The target is a RecJ OB domain-containing protein from Helicobacter, and the sequence used here may cover just one domain.

Target sequence: MLFKAQSLEVFFSPEFLELYAKGEPYGVGNPTPLFEVCAPLKSWRFLGRTGQHIELILEDHTALLVCKWWFCPPKHHIHFCPPNSLCLVGEFDPFDKELKCLEIKL

The binder is a nanobody of 122 residues, starting from this sequence: QVQLQESGGGLVQAGGSLRLSCAASGNTFNIDPMGWYRQAPGKEREFVAGISRSGGANYADSVKGRFTISRDNAKNTVYLQMNSLKPEDTAVYYCAVVQLVGGSSSNYNEYWGQGTQVTVSS

The predicted pose of the binder on its target:
Amino acid sequence: MLFKAQSLEVFFSPEFLELYAKGEPYGVGNPTPLFEVCAPLKSWRFLGRTGQHIELILEDHTALLVCKWWFCPPKHHIHFCPPNSLCLVGEFDPFDKELKCLEIKL
Amino acid sequence: QVQLQESGGGLVQAGGSLRLSCAASGNTFNIDPMGWYRQAPGKEREFVAGISRSGGANYADSVKGRFTISRDNAKNTVYLQMNSLKPEDTAVYYCAVVQLVGGSSSNYNEYWGQGTQVTVSS
Repeated sequence: MLFKAQSLEVFFSPEFLELYAKGEPYGVGNPTPLFEVCAPLKSWRFLGRTGQHIELILEDHTALLVCKWWFCPPKHHIHFCPPNSLCLVGEFDPFDKELKCLEIKL
Repeated sequence: QVQLQESGGGLVQAGGSLRLSCAASGNTFNIDPMGWYRQAPGKEREFVAGISRSGGANYADSVKGRFTISRDNAKNTVYLQMNSLKPEDTAVYYCAVVQLVGGSSSNYNEYWGQGTQVTVSS
């Protein structure tokens, strides 16, 4: 199921965090929800010894959201142009309150 | 320390299928993303597919629709089902994992396997 976030602050609200936690554990038979997040890109950098991972920081008028894209396909790097907006799809990491990116909507 | 062992490579005719496996052993706590890369002779290593602990998967465009990544968290094993193989899929395939220190994405270790050869004849 894909949910569209209206603003970045949603991921930090007690209401969202409570609802997300009630859906745990996620796995077979209870798939992890996916979130679509569209916001300006503040900055990005390579992670990993050979740059195979990406950290993106999105920022709107409400909050900052750190996004990790483990094993990011290099073809996507051309789209990481601050301050342009990106639309990312991913899973929510409640431990760090970050997006785990899976895809980019172009 | 995490050790990765790939298996399942080999020689196959175009249009055929292979299934790769990669088992992680040792200190396997907090392995989250697992993935596959490949490197053909004279080319840069390229991303093939990745999968999160919860099962969220992503793929390189060149393999989307033909390859399927999956994982068995109880066995700390990631699989790559490769269908409709083409000669351009010929490469050494490497397993890679990220281990989150204390469960945090802000501090992590990376591990790579030794690779398994896949050869697709025309």

The site combines strands and loops. On the target, a loop carries the aromatic pair Trp70 and Phe71, another holds Phe95 and Asp96, and the strands present His53, Lys68, Glu91, Glu98 and Lys100. The nanobody meets these with all three CDR loops and part of its framework. Numbering runs sequentially along each chain, without an antibody scheme. All structures and binding changes described here are computed, and none has been checked by experiment.

Each mutant is built on the current lead and compared with it, beginning with the starting design. Replacements are always in the binder.

The first mutant is p.Tyr108Lys, and predicted binding is greatly reduced. In CDR3, Tyr108 lies against the target's Trp70 and hydrogen-bonds to the backbone of Gly48. With lysine, the binder cannot be placed reliably. A flexible, charged chain is probably a poor substitute for a flat ring beside tryptophan.

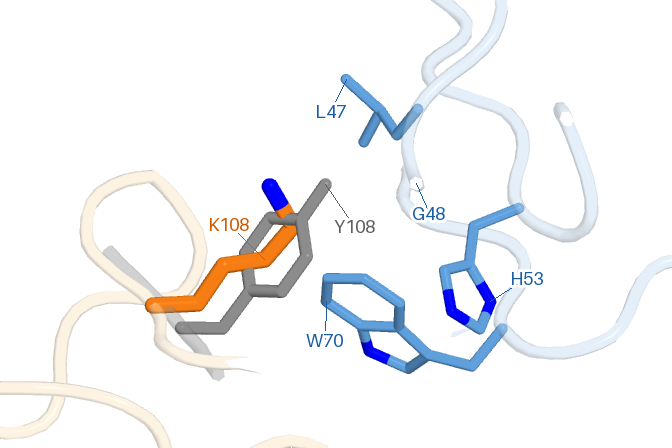
The p.Tyr108Lys site with target Leu47, Gly48, His53 and Trp70, showing the old side chain in gray, the new one in orange and target residues in blue. Here and below, any dashes link polar atoms that lie close in one sampled model; the text follows the consensus of the predictions, so the two can differ.

The pair p.Asn58Gly + p.Glu110Val is predicted to be severely damaging. Asn58 in CDR2 only grazes the target, whereas Glu110 in CDR3 hydrogen-bonds to the target's Gln52, His53 and Arg49 backbone. Valine's side chain cannot make such bonds, and glycine may loosen CDR2. No dependable complex emerges to separate these explanations.

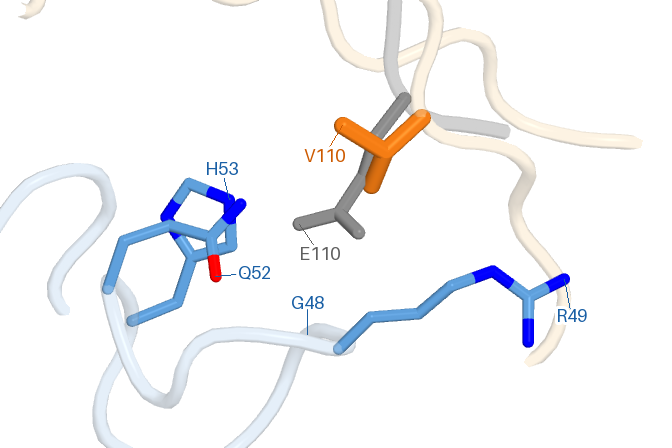
The p.Glu110Val replacement beside target Gly48, Arg49, Gln52 and His53.

With p.Ser52Gly + p.Gly103Arg + p.Ser105Asn + p.Ser106Ala, predicted binding is sharply reduced. Ser52 in CDR2 had bonded to the target's Glu91, and Ser105 in CDR3 to Lys68, Asp96 and Glu98; the other two positions were peripheral. The mutant's placement is uncertain. Disturbing those serine bonds is a plausible cause, though no single replacement can be blamed.

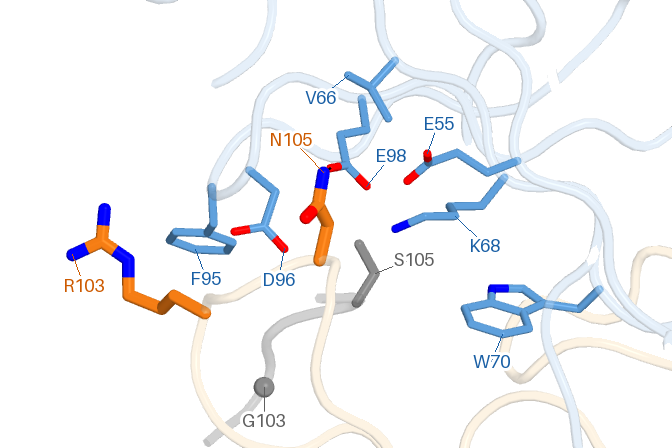
The p.Ser105Asn and p.Gly103Arg replacements near target Lys68, Trp70, Phe95, Asp96 and Glu98.

Next, p.Leu100Phe is predicted to be strongly advantageous. Leucine at this CDR3 position scarcely reaches the target's Trp70, while phenylalanine rests against it, probably because the ring offers a broader nonpolar surface. Elsewhere, binder Asn58 meets Pro73 and Ser106 bonds to Lys68. The gain comes even though binder Gly56 loses its backbone bond to Glu91 and binder Lys64 approaches the similarly charged Lys75. This mutant becomes the current lead.

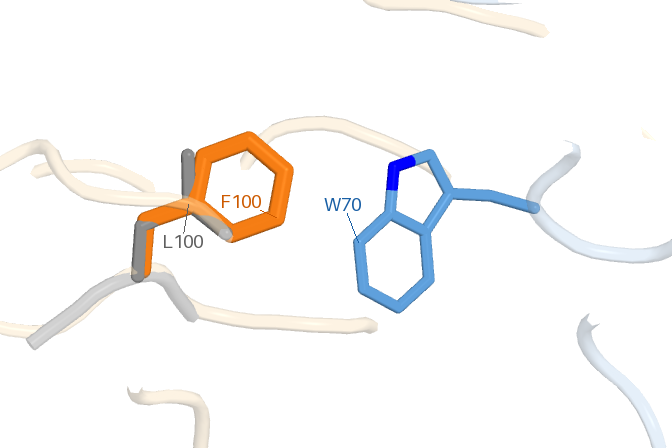
The p.Leu100Phe replacement beside target Trp70.

For p.Ser52Asn + p.Ala96Leu + p.Ser104Gln + p.Glu110Ser, predicted binding is much reduced. In the current lead, Ser52 makes little contact, Ala96 touches the target's Phe71, Ser104 bonds to Asp96, and Glu110 reaches Gln52 and His53. Three side chains grow while the long glutamate shrinks, so both crowding and lost bonds are possible. The modelled complex is too uncertain to say which matters.

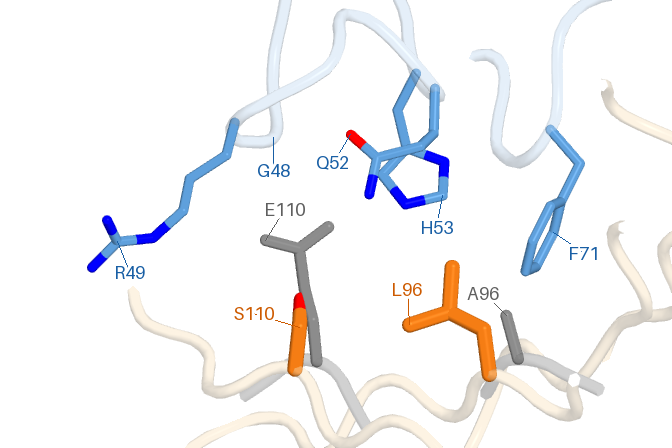
The p.Glu110Ser and p.Ala96Leu replacements with target Gly48, Arg49, Gln52, His53 and Phe71.

The combination p.Asp32Leu + p.Val98His + p.Ser105Gln + p.Ser106Leu is predicted to be highly damaging. It removes the salt bridge from CDR1 Asp32 to the target's Lys100, puts a polar ring where Val98 sits against Trp70 and Phe71, and replaces the serines that bond to Lys68. Any of these could contribute, and no trustworthy binding arrangement remains.

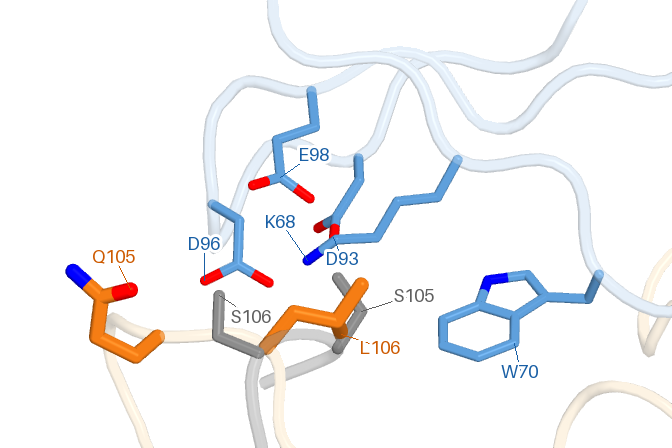
The p.Ser105Gln and p.Ser106Leu replacements, laid onto the earlier design's pose, near target Lys68, Trp70, Asp96 and Glu98.

In p.Met34Phe + p.Ser52Lys + p.Phe100Leu + p.Ser105Arg, predicted binding is drastically reduced, and the binder finds no convincing position. Met34 and Ser52 had only marginal contacts. Restoring leucine gives up the ring against the target's Trp70, which probably accounts for part of the loss. Arginine might seem suited to the target's Asp96 and Glu98, but it is far longer than Ser105 and would also face Lys68.

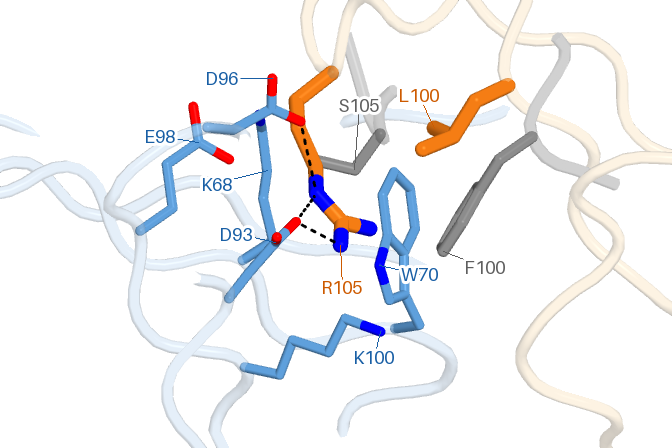
The p.Ser105Arg and p.Phe100Leu replacements among target Lys68, Trp70, Asp96, Glu98 and Lys100.

Two CDR2 replacements, p.Ser52Arg + p.Ser54Ala, are predicted to be damaging. Arg52 reaches the target's Glu91, but brings its positive charge close to Lys100. Ala54 touches Thr32 and lacks the hydroxyl that bonded to Glu91, while binder Asp61 loses its close fit against Lys75. Repulsion and the missing bond may outweigh the added contact: an acidic target residue need not welcome a basic partner when its neighbor is a lysine.

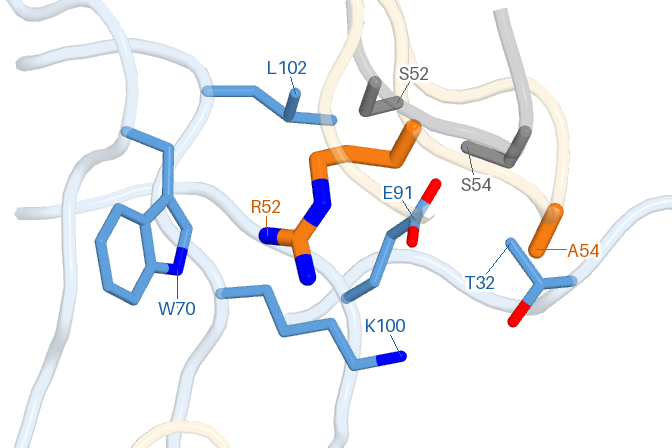
The p.Ser52Arg and p.Ser54Ala replacements with target Thr32, Glu91, Lys100 and Leu102.

Adding a hydroxyl through p.Phe100Tyr leaves predicted binding reduced. Tyrosine keeps the ring contact with the target's Trp70 and adds a hydrogen bond to it, and binder Gly56 regains its bond to Glu91. However, binder Asn58 and Asp61 no longer fit against Pro73 and Lys75. The hydroxyl may shift the binder or be costly to withdraw from water; the local contacts alone do not explain the decline.

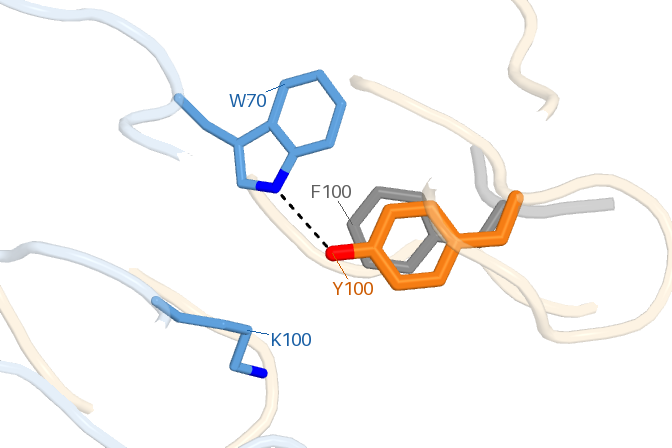
The p.Phe100Tyr replacement near target Trp70 and Lys100.

The CDR3 replacement p.Ser104Tyr is predicted to be damaging. Serine touches the target's Phe95 and bonds to Asp96, whereas tyrosine lies against both without that bond. Its neighbors Ser105 and Ser106 also lose a backbone bond and a hydrogen bond, respectively, to the target's Lys68. The bulky ring seems to unsettle a stretch that relies on closely placed polar groups.

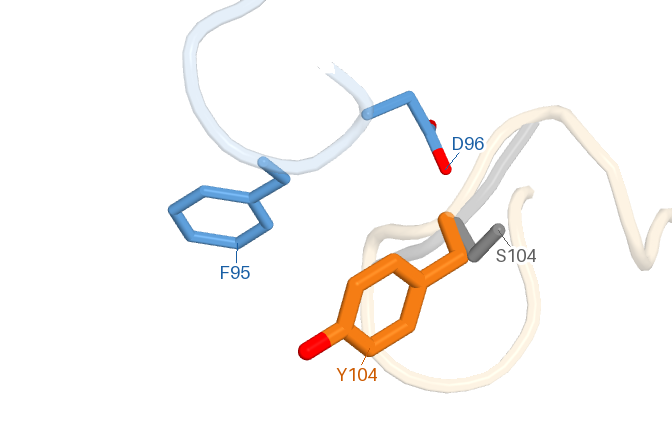
The p.Ser104Tyr replacement beside target Phe95 and Asp96.

Under p.Ser54Val + p.Phe100Tyr + p.Gly102Thr + p.Glu110Tyr, predicted binding is steeply reduced, and the binder docks differently. Val54 now meets the target's Ala21 and Lys22 instead of Glu91. Tyr100 leaves Trp70 for the region around Phe95, Thr102 bonds to Asp93 and Asp96, and Tyr110 bonds to the Val28 backbone instead of Gln52 and His53. Losing the polar anchors at 54 and 110 may have freed the binder to move, and the new contacts apparently do not compensate.

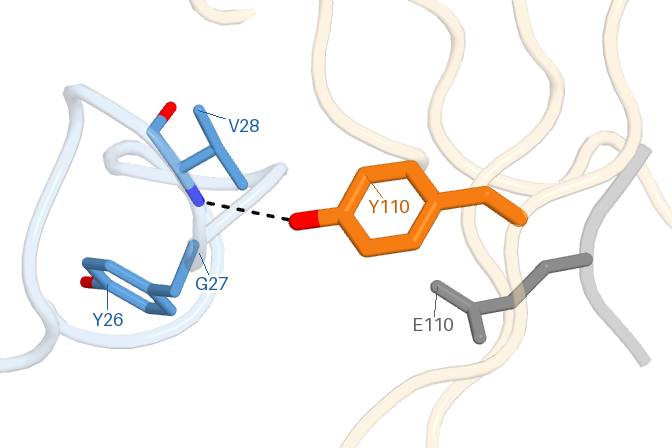
The p.Glu110Tyr replacement near target Tyr26, Gly27 and Val28, with the old binder laid onto the new pose.

With p.Pro33Thr + p.Ser52Thr, predicted binding is improved. In CDR1, Thr33 keeps proline's contacts with the target's Trp70 and Phe71. Thr52 turns a marginal position into one that bonds to Glu91 and nestles against Glu91 and Lys100. A hydroxyl with an extra methyl group plausibly fills this space without arginine's charge, although neither replacement is tested alone. Despite some lost bonding from binder Ser105 and Ser106 to Lys68, both threonines are carried into the current lead.

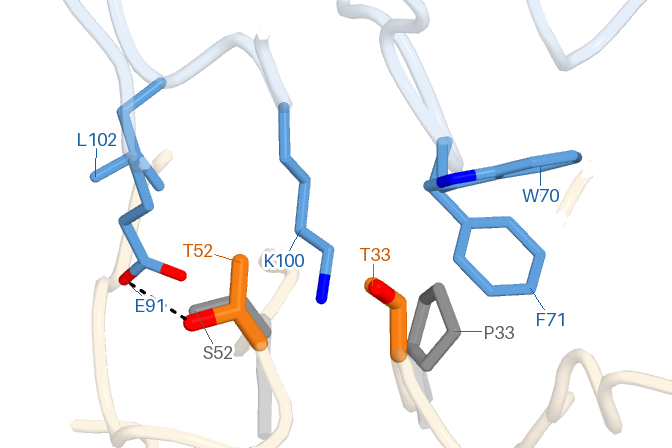
The p.Ser52Thr and p.Pro33Thr replacements with target Trp70, Phe71, Glu91, Lys100 and Leu102.

The mutant p.Thr33Tyr + p.Val97Phe is predicted to be very damaging. Tyr33 touches the same target Trp70 and Phe71 as threonine, and Phe97 in CDR3 stays as peripheral as valine. Binder Asp61 loses its fit against Lys75, but the contacts hardly explain so large a drop. Strain from the bigger side chains is one possibility.

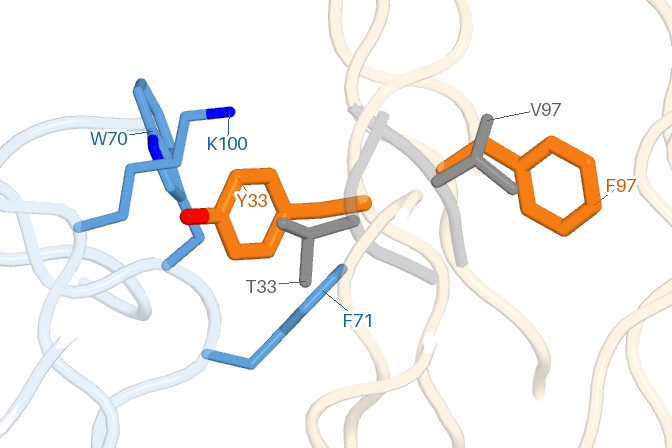
The p.Thr33Tyr and p.Val97Phe replacements near target Trp70, Phe71 and Lys100.

For p.Ser106Glu + p.Asn109Glu, predicted binding is essentially unchanged. Glu106 forms a salt bridge with the target's Lys68, which serine now only brushes, but also approaches the acidic Glu55 and Glu98. Attraction and repulsion may roughly cancel. Position 109, also in CDR3, has no lasting target contact before or after. The current lead stays as it is.

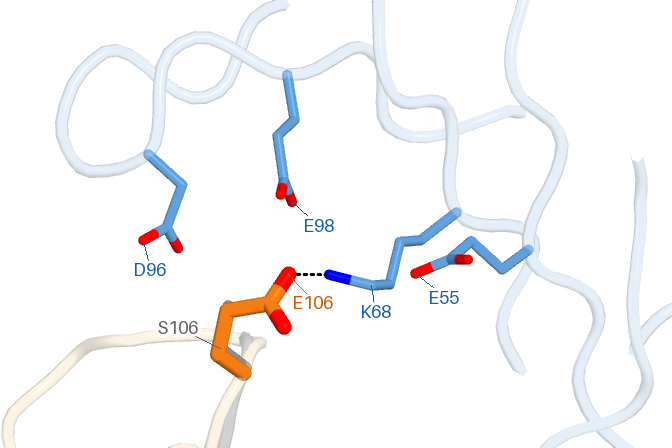
The p.Ser106Glu replacement among target Glu55, Lys68, Asp96 and Glu98.

Combining p.Ala96Tyr + p.Tyr108Phe leaves predicted binding reduced. Phe108 gives up the bond to the target's Gly48 backbone and lies against Leu47, Gly48 and Trp70. Tyr96 still touches Phe71 and adds bonds to Gln52 and His53. Meanwhile, binder Val98 loses contact with Phe71 and framework Phe47 with Pro73. The large ring at 96 may wedge the surfaces apart, though this pair cannot isolate its effect.

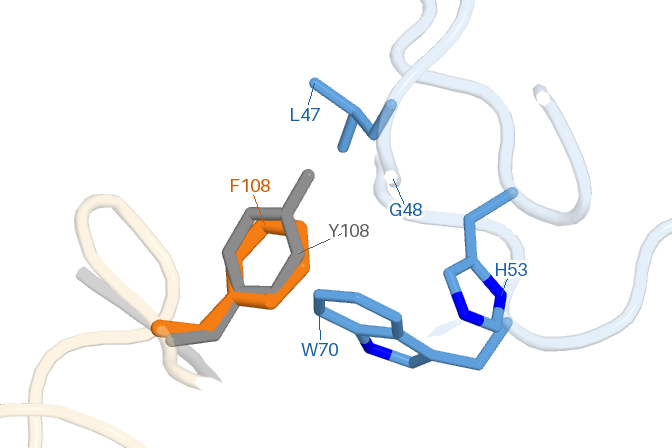
The p.Tyr108Phe replacement with target Leu47, Gly48, His53 and Trp70.

The set p.Gly56Val + p.Asn58Thr + p.Ser106Glu + p.Tyr108Phe is predicted to be advantageous. In CDR2, Val56 and Thr58 both settle against the target's Leu102, where Gly56 had offered little and Asn58 had faced Pro73. Glu106 bridges to Lys68, still near Glu98. Phe108 trades its backbone partner's hydrogen bond for a snug position among Leu47, Gly48, His53 and Trp70. Binder Tyr37 takes over bonding to Gln52 from Glu110, which gains Thr50. Better nonpolar coverage is a reasonable explanation, but the credit belongs to the set, and all four replacements are kept.

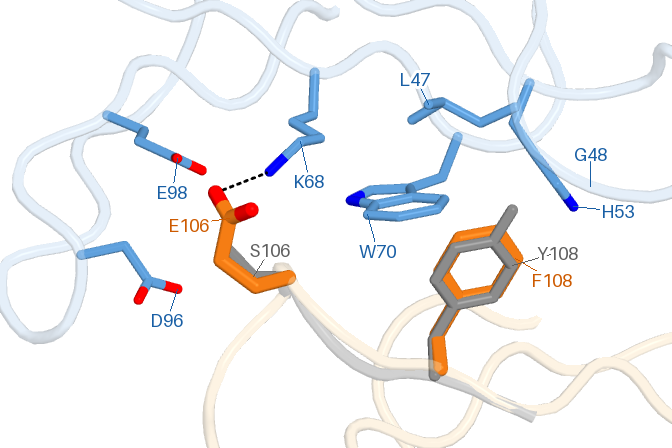
The p.Tyr108Phe and p.Ser106Glu replacements with target Leu47, Gly48, His53, Lys68, Trp70, Asp96 and Glu98.

This last mutant is the best design overall, with a confidently modelled interface and greatly improved predicted binding over the start. It carries p.Pro33Thr + p.Ser52Thr + p.Gly56Val + p.Asn58Thr + p.Leu100Phe + p.Ser106Glu + p.Tyr108Phe.

Final sequence: QVQLQESGGGLVQAGGSLRLSCAASGNTFNIDTMGWYRQAPGKEREFVAGITRSGVATYADSVKGRFTISRDNAKNTVYLQMNSLKPEDTAVYYCAVVQFVGGSSENFNEYWGQGTQVTVSS

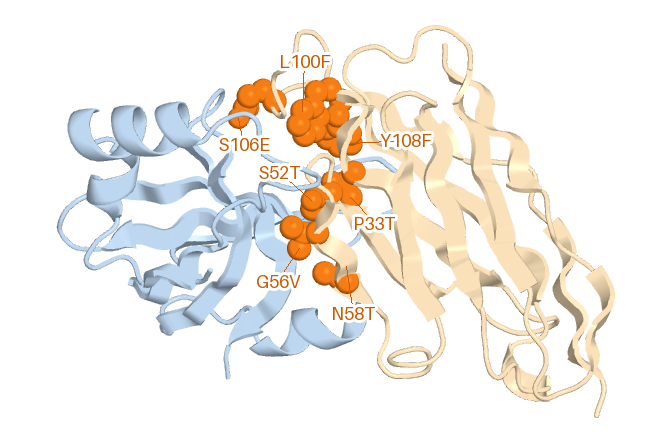
The whole final complex, with the target pale blue, the binder pale orange and side chains that differ from the start as orange spheres.

For this target, the predictions favor close, mostly nonpolar coverage of Trp70 and Phe71. The clearest preference is phenylalanine at binder position 100, over both leucine and tyrosine. Position 108 suits an aromatic ring, while compact Thr33, Ala96 and Val98 join framework Tyr37 and Phe47 around the aromatic pair. Val56 and Thr58 extend the coverage to the target's Leu102.

Around that center, the favored designs keep small hydroxyl side chains: Thr52 and Ser54 for the target's Glu91, Ser104 for Asp96, and Ser105 for Lys68, Asp96 and Glu98. Binder Asp32 and Asp61 pair with Lys100 and Lys75, and Glu110 bonds to Thr50 and His53. Glutamate at 106 is accommodated, without evidence of a benefit on its own.

The predictions argue against lysine at 108 and tyrosine at 100 or 104. Less certainly, because these were changed in groups, they disfavor basic residues at 52, bulk at 33, 96 or 97, and replacing Ser105 or Glu110. Extra contacts that come at the expense of existing ones are often predicted to leave binding weaker.